# Side-chain swaps in an antibody Fv against a UPF0033 domain-containing protein

The starting design is an antibody Fv, with heavy (HC) and light (LC) chains, set against a mostly helical face of a UPF0033 domain-containing protein.

Target: MSEEIKVDLEIDCSGLSCPLPILKTKKAINSLTEGQVLKVISTDPGSNQDMPSWSKRTGNPILKTEEEGGSFVYYIQSK

Starting design: VH: QVQLVQSGAEVKKPGASVKVSCKAFGYLDDDTVIHWVRQAPGQGLEWVGWITLHGGFTNYAQKFQGRVTMTRDTSISTAYMELSRLRSDDTAVYYCARSSIFDMYFDIWGQGTMVTVSS VL: DIQMTQSPSSVSASVGDRVTIACRASESVNSSLNWYQQRPGKAPQLLIYAADSLHSGVPSRFSGSGSGTDFTLTINSLQPEDFATYYCQQDIPVPLTFGGGTKLEIK

The two are predicted to dock like this:
């Protein structure tokens, strides 16, 4: 049984291509306080490289990643 | 070290189009974004839009939607900005500048291209 | 759109002075705020990124501070080459927006 993560905000980037999923993630994180969790849904395979890179550059850790049916889901904690 | 070198000054009549080039010398990461920023004489900086180097994805400031087209040719490391239906208030220096897709601060700028629109 | 307001629009100062320039965002940009210097007839040059990080080769007399909506650029011990126009820019796209500029003139 996976650890269940409480989500404070969800954004749906389905159908968007690089760099829009990253840019929307950056904007959404701006509305969160330290420790809150953002759920990001993307259909762009490039997000699998971009989200970890962005997380490392900004210090907003990815707590969990899921993949289902061509969608990629990232759970990102605001620093 | 990376340099951005722009095409030369242009003088145009109202209603014409202008295409400015921005050639990169040196290495550019696939994560590179080329922005266009303009400055009317004696005025501040105004963001026009960007193009991503790798995917060619564009985003334009609302003011320029429908009049600006940004393209790139990765085989010659060159980005282009074309502005159509020129007006006298499009007279400005047009700069290209580089950022990454992750952090959009402009660490390398072209030298600027003066575009003058006059009757 | 996020509006960036700079103040003052111009300032006169002498070599050796300490100068502070303010930039205010219409909504929070966290630390996504950059500063540029533009000398007359030249392209802008990056001074500070991420609110307070000095770009490579920029003298240590320049410093940035602030987060959220209120930011400052400080120049300690002003030098002759610092007489220029300074712009802030937020990088939470879209769109990217600049402040209106602060012209620093020799007294």

Binder residues are marked HC or LC, and unmarked residues are the target's. Numbering runs sequentially along each chain. Every structure here, like every gain, loss or tie, is computed rather than measured.

HC W50, HC T52, HC F57 and HC I101 gather around the target loop S17, C18 and P19, while HC W50, HC M104 and LC P93 meet L23. HC F102 lies against S53, W54 and R57. Salt bridges join HC D103 to R57 and LC D91 to K26, and LC I92 and LC N30 touch K27 and N30, respectively. Each step alters the incumbent, the best design so far.

## 1. HC M104->L

HC M104, in CDR-H3, rests against L23. Does swapping it for leucine leave predicted binding unchanged?

Result: No, predicted binding goes up, and this variant becomes the incumbent. Leucine still meets L23, while HC I101 gains contact with C18 and HC T52 eases off P19. A less flexible hydrophobic side chain may settle against L23 at lower cost.

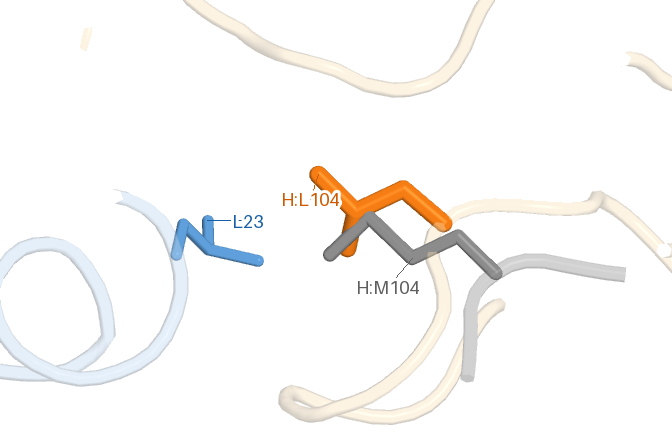
HC M104->L beside L23, with the old side chain gray, the new one orange and target residues blue. In every panel, a dashed line is a polar contact in that particular model; the description keeps to bonds found in a majority of the models.

## 2. HC F102->E

The ring of HC F102, in CDR-H3, lies on S53, W54 and R57. If we introduced glutamate, should we expect the binder to improve?

Result: No, expect a large decline, so the incumbent stays. The variant cannot be placed reliably on the target. Although R57 offers a positive charge, this helical patch probably needs the broad nonpolar face of phenylalanine.

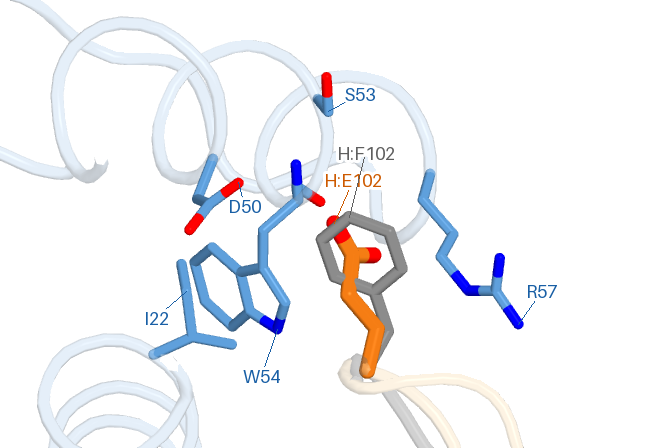
HC F102->E, overlaid on the earlier design's pose, with I22, D50, S53, W54 and R57.

## 3. LC E27->N

LC E27, in CDR-L1, only grazes the target's K27. Should I expect asparagine here to boost binding?

Result: No, expect a decline, and the swap is dropped. Asparagine makes no lasting contact with the target. The loss may reflect the missing negative charge, which can attract a lysine without close contact.

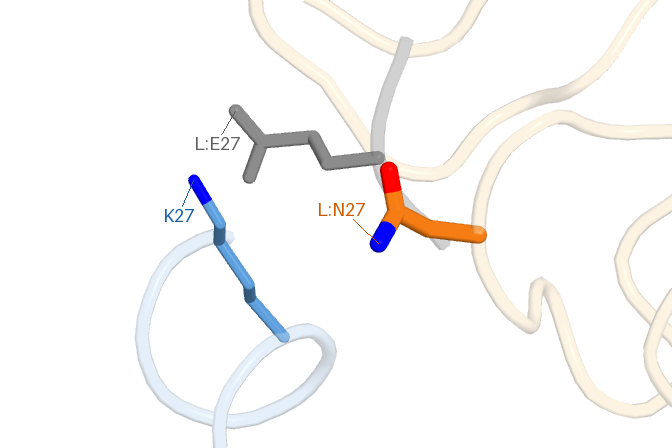
LC E27->N near the target's K27.

## 4. HC I101->L

HC I101, in CDR-H3, nestles against C18, P19 and D50. How is the thermodynamic favourability of binding affected by a swap to leucine?

Result: It is predicted to fall sharply, and isoleucine stays. No dependable bound arrangement emerges. The two side chains are equal in size but branch at different carbons, so the site appears to select for shape as well as hydrophobicity.

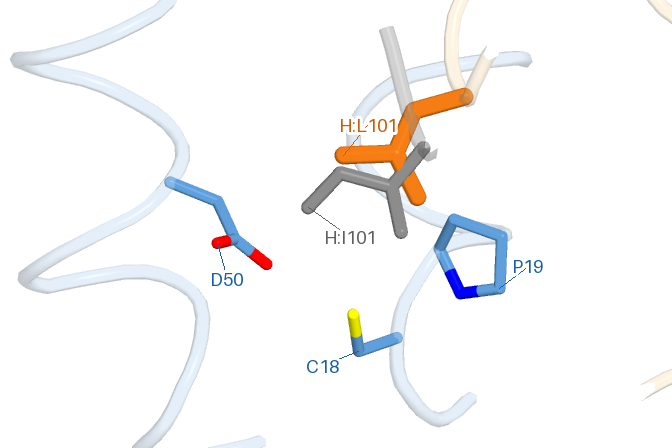
HC I101->L with C18, P19 and D50.

## 5. HC T52->Y and HC L104->V

HC T52, in CDR-H2, brushes C18 and P19, and HC L104 sits on L23. Does putting tyrosine and valine in their places leave predicted binding unchanged?

Result: No, predicted binding drops steeply, and neither swap is kept. The variant's position on the target is uncertain. Tyrosine could crowd the loop and valine could fall short of L23, but this step cannot separate their effects.

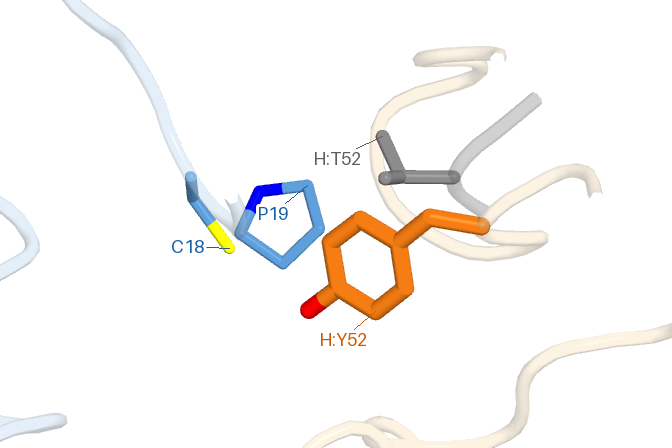
HC T52->Y beside C18 and P19.

## 6. HC F57->Y

HC F57, in CDR-H2, covers S17 and C18. If we introduced tyrosine, should we expect the binder to improve?

Result: No, expect no meaningful change, so the incumbent keeps phenylalanine. Tyrosine covers the same residues, and HC T52 settles onto P19. The shared ring probably does the work, with the hydroxyl adding little.

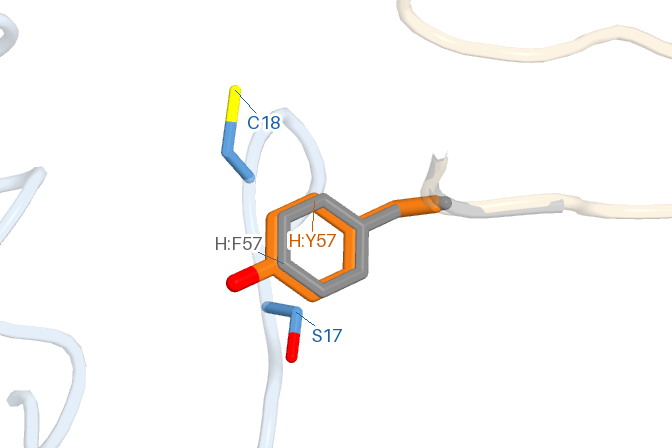
HC F57->Y with S17 and C18.

## 7. HC N59->L and HC I101->L

HC N59, in CDR-H2, just reaches L20, while HC I101 contacts C18, P19 and D50. Should I expect leucine at both positions to boost binding?

Result: No, expect a large decline, and both swaps are set aside. There is no trustworthy model of the contacts. HC I101->L was already very costly alone, so this says little about HC N59->L.

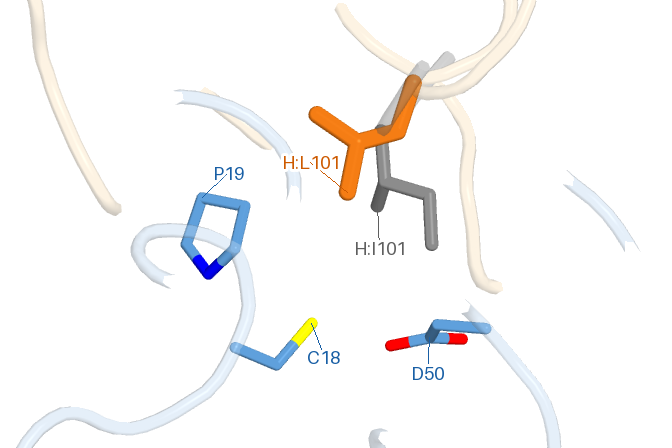
HC I101->L, one of this step's swaps, with C18, P19 and D50.

## 8. LC E27->D

LC E27 lies at the edge of the interface, lightly touching the target's K27. How is the thermodynamic favourability of binding affected by shortening it to aspartate?

Result: It is predicted to be essentially unaffected, and glutamate remains. Like asparagine in step 3, aspartate has no stable target contact. Since these two are similar in size and only the acid is tolerated, charge seems to matter more than reach.

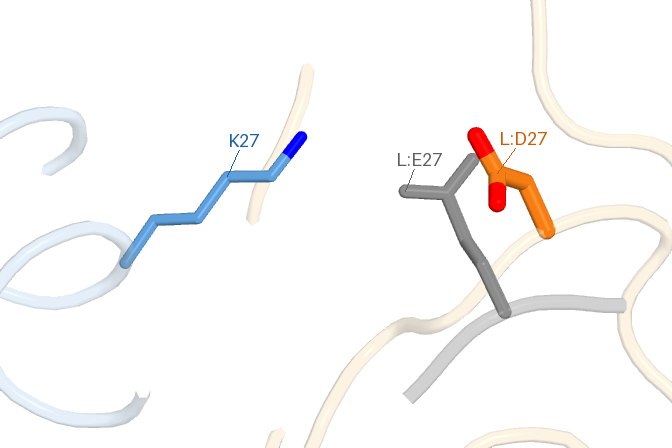
LC E27->D near the target's K27.

## 9. HC F102->H

HC F102 leans on the helix bearing S53, W54 and R57. Does a swap to histidine leave predicted binding unchanged?

Result: No, predicted binding goes far down, and the incumbent stands. The variant finds no convincing placement. Histidine is aromatic but smaller and more polar, which, together with step 2, suggests that this patch wants a hydrophobic ring.

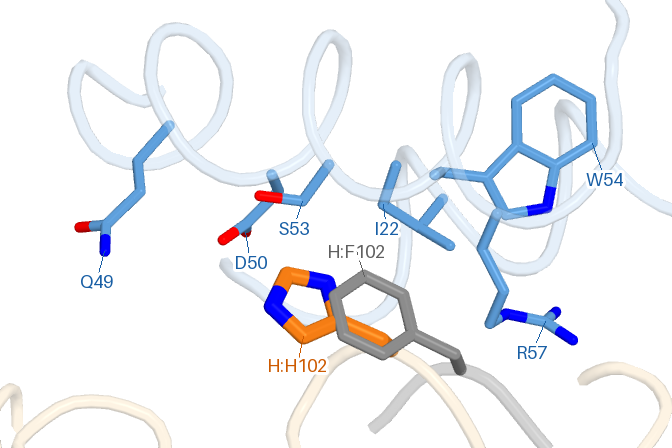
HC F102->H with I22, Q49, D50, S53, W54 and R57.

## 10. HC T52->E and HC I101->L

HC T52 skims C18 and P19, and HC I101 presses on both of them and on D50. If we introduced glutamate and leucine, respectively, should we expect the binder to improve?

Result: No, expect a severe decline, so neither is carried forward. The modelled complex is too uncertain to interpret. The leucine could account for the loss, as in step 4, leaving the glutamate's own effect unknown.

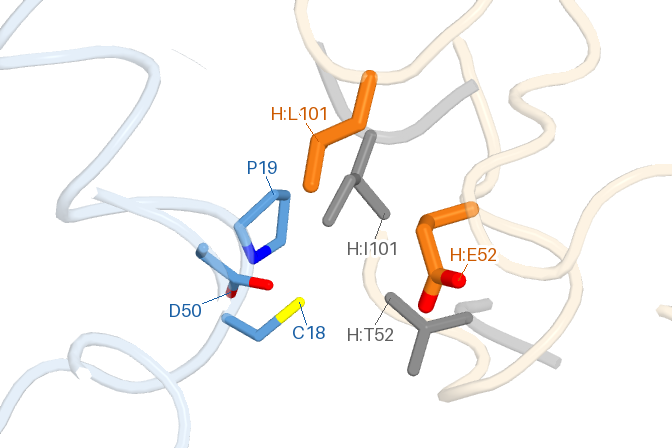
HC I101->L and HC T52->E with C18, P19 and D50.

## 11. LC I92->S

LC I92, in CDR-L3, lies against K27. Should I expect serine here to boost binding?

Result: Yes, a boost is predicted, and serine joins the incumbent. A backbone hydrogen bond with K27 replaces the side-chain packing. Serine may let the loop adopt a geometry that suits this polar contact.

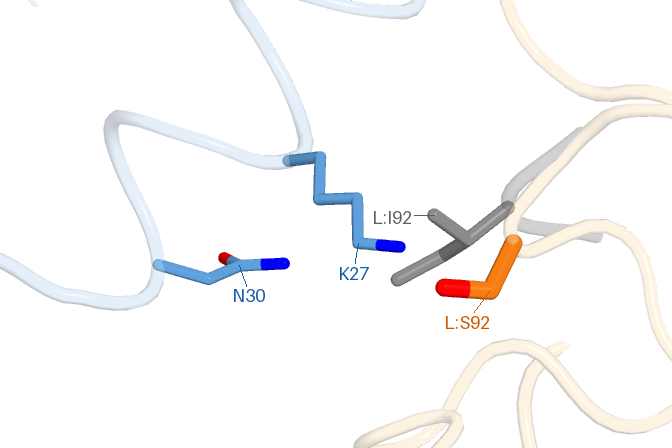
LC I92->S with the target's K27 and N30.

## 12. HC T52->I

HC T52 makes only glancing contact with C18 and P19. How is the thermodynamic favourability of binding affected by isoleucine here?

Result: The computed favourability goes down greatly, and threonine is retained. No reliable bound structure shows why. Every variant with a larger residue here has fared badly, so space may be tight or threonine's hydroxyl may matter, though only this step isolates the position.

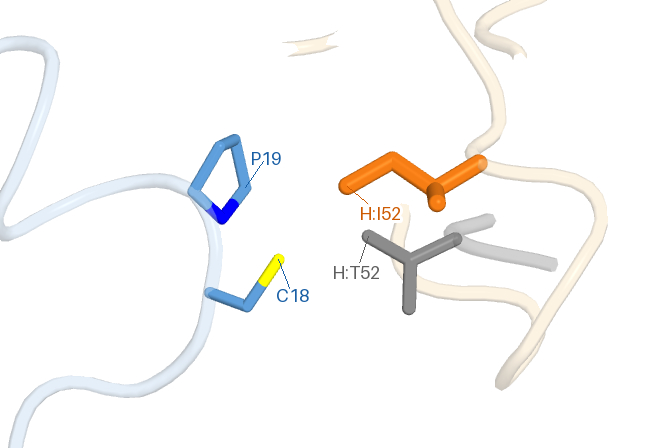
HC T52->I beside C18 and P19.

## 13. HC D103->W

In the incumbent, HC D103 of CDR-H3 forms a salt bridge with K26. Does swapping it for tryptophan leave predicted binding unchanged?

Result: No, predicted binding falls a long way, and aspartate stays. How the variant would sit is unclear. Tryptophan cannot form the salt bridge and adds considerable bulk, and either could explain the loss.

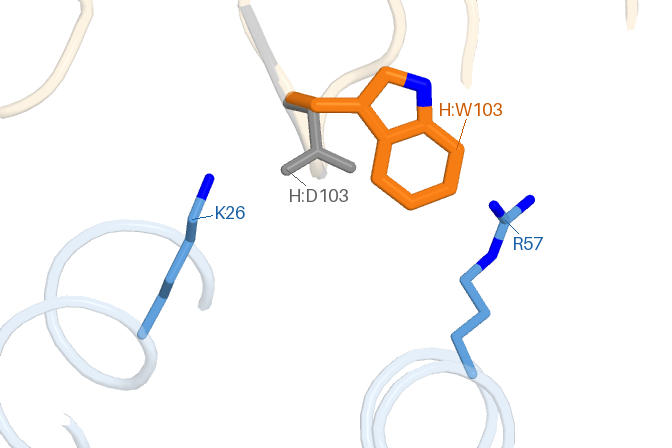
HC D103->W, overlaid on the earlier design's pose, with K26 and R57.

## 14. HC H54->R and LC P93->D

HC H54, in CDR-H2, has no consistent target contact, while LC P93, in CDR-L3, rests on L23. If we introduced arginine and aspartate, respectively, should we expect the binder to improve?

Result: Yes, a large improvement is expected, and both swaps enter the incumbent. HC R54 forms a salt bridge with D50, and LC D93 forms one with K27. LC E27 also bridges to K27 and HC T52 closes onto C18, while HC W50 loses L23. Matching charges on both sides of the site probably explains the gain, but neither swap can be credited alone.

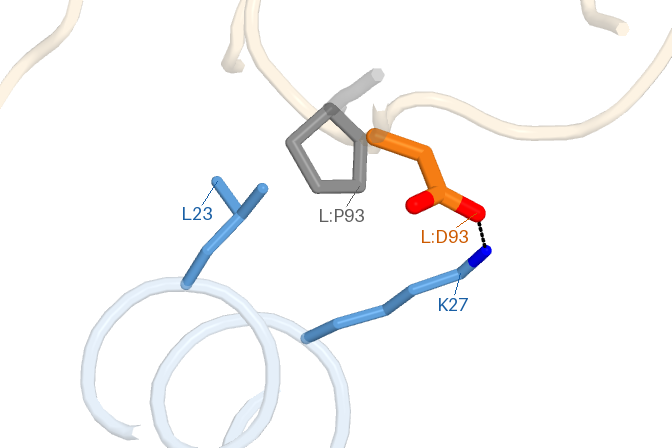
LC P93->D with L23 and K27.

## 15. HC F57->N and LC S92->Y

HC F57 lies over S17 and C18, and LC S92 now only brushes L23 and K27. Should I expect asparagine and tyrosine in their places to boost binding?

Result: No, expect little change, and the incumbent is kept. HC N57 touches S17 and hydrogen-bonds to the backbone of C18, while LC Y92 lies against K27. HC L104 loses its contact with L23, and LC E27 loses its salt bridge. These gains and losses may roughly cancel.

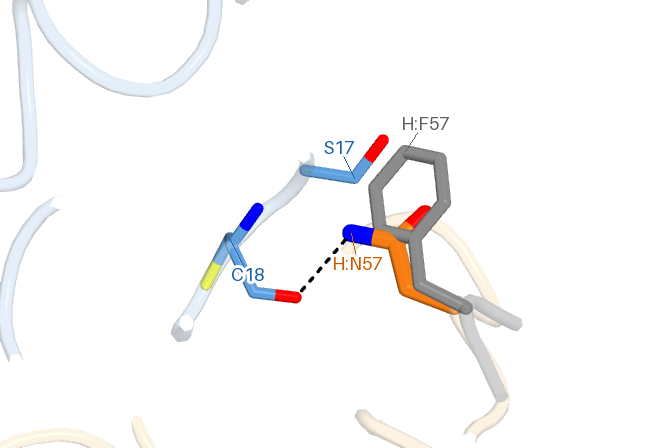
HC F57->N with S17 and C18.

## What does this target want from a binder?

The best design overall comes from step 14 and is predicted to bind far better than the start. It carries HC H54->R, HC M104->L, LC I92->S and LC P93->D, and its interface is modelled with confidence.

Final design: VH: QVQLVQSGAEVKKPGASVKVSCKAFGYLDDDTVIHWVRQAPGQGLEWVGWITLRGGFTNYAQKFQGRVTMTRDTSISTAYMELSRLRSDDTAVYYCARSSIFDLYFDIWGQGTMVTVSS VL: DIQMTQSPSSVSASVGDRVTIACRASESVNSSLNWYQQRPGKAPQLLIYAADSLHSGVPSRFSGSGSGTDFTLTINSLQPEDFATYYCQQDSDVPLTFGGGTKLEIK

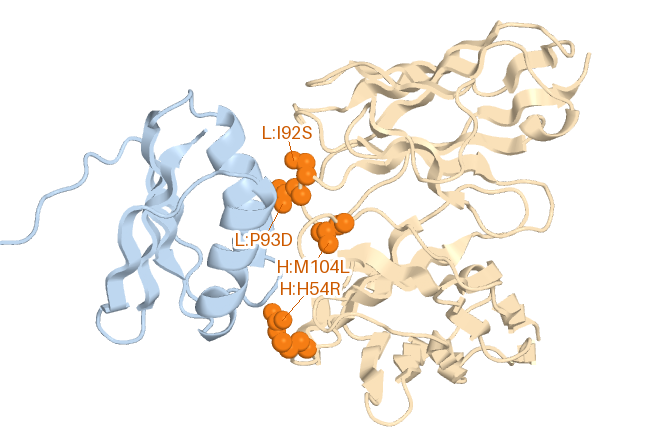
The whole final complex, with the target pale blue, the binder pale orange and side chains that differ from the start as orange spheres.

The predictions favour a closely fitted hydrophobic centre from CDR-H3: HC I101 on C18, P19 and D50, HC F102 on S53, W54 and R57, and HC L104 on L23. Along the target loop they favour the small HC T52 and accept either phenylalanine or tyrosine at HC position 57.

Around that centre they favour complementary charges. HC D103 pairs with K26 and R57, LC E27 and LC D93 with K27, and HC R54 with D50, although HC D31 remains near that like-charged residue. Serine is preferred to isoleucine at LC position 92.

They argue against changing the branching of HC I101, making HC F102 polar, enlarging HC T52, or giving up the acids at HC D103 and LC E27.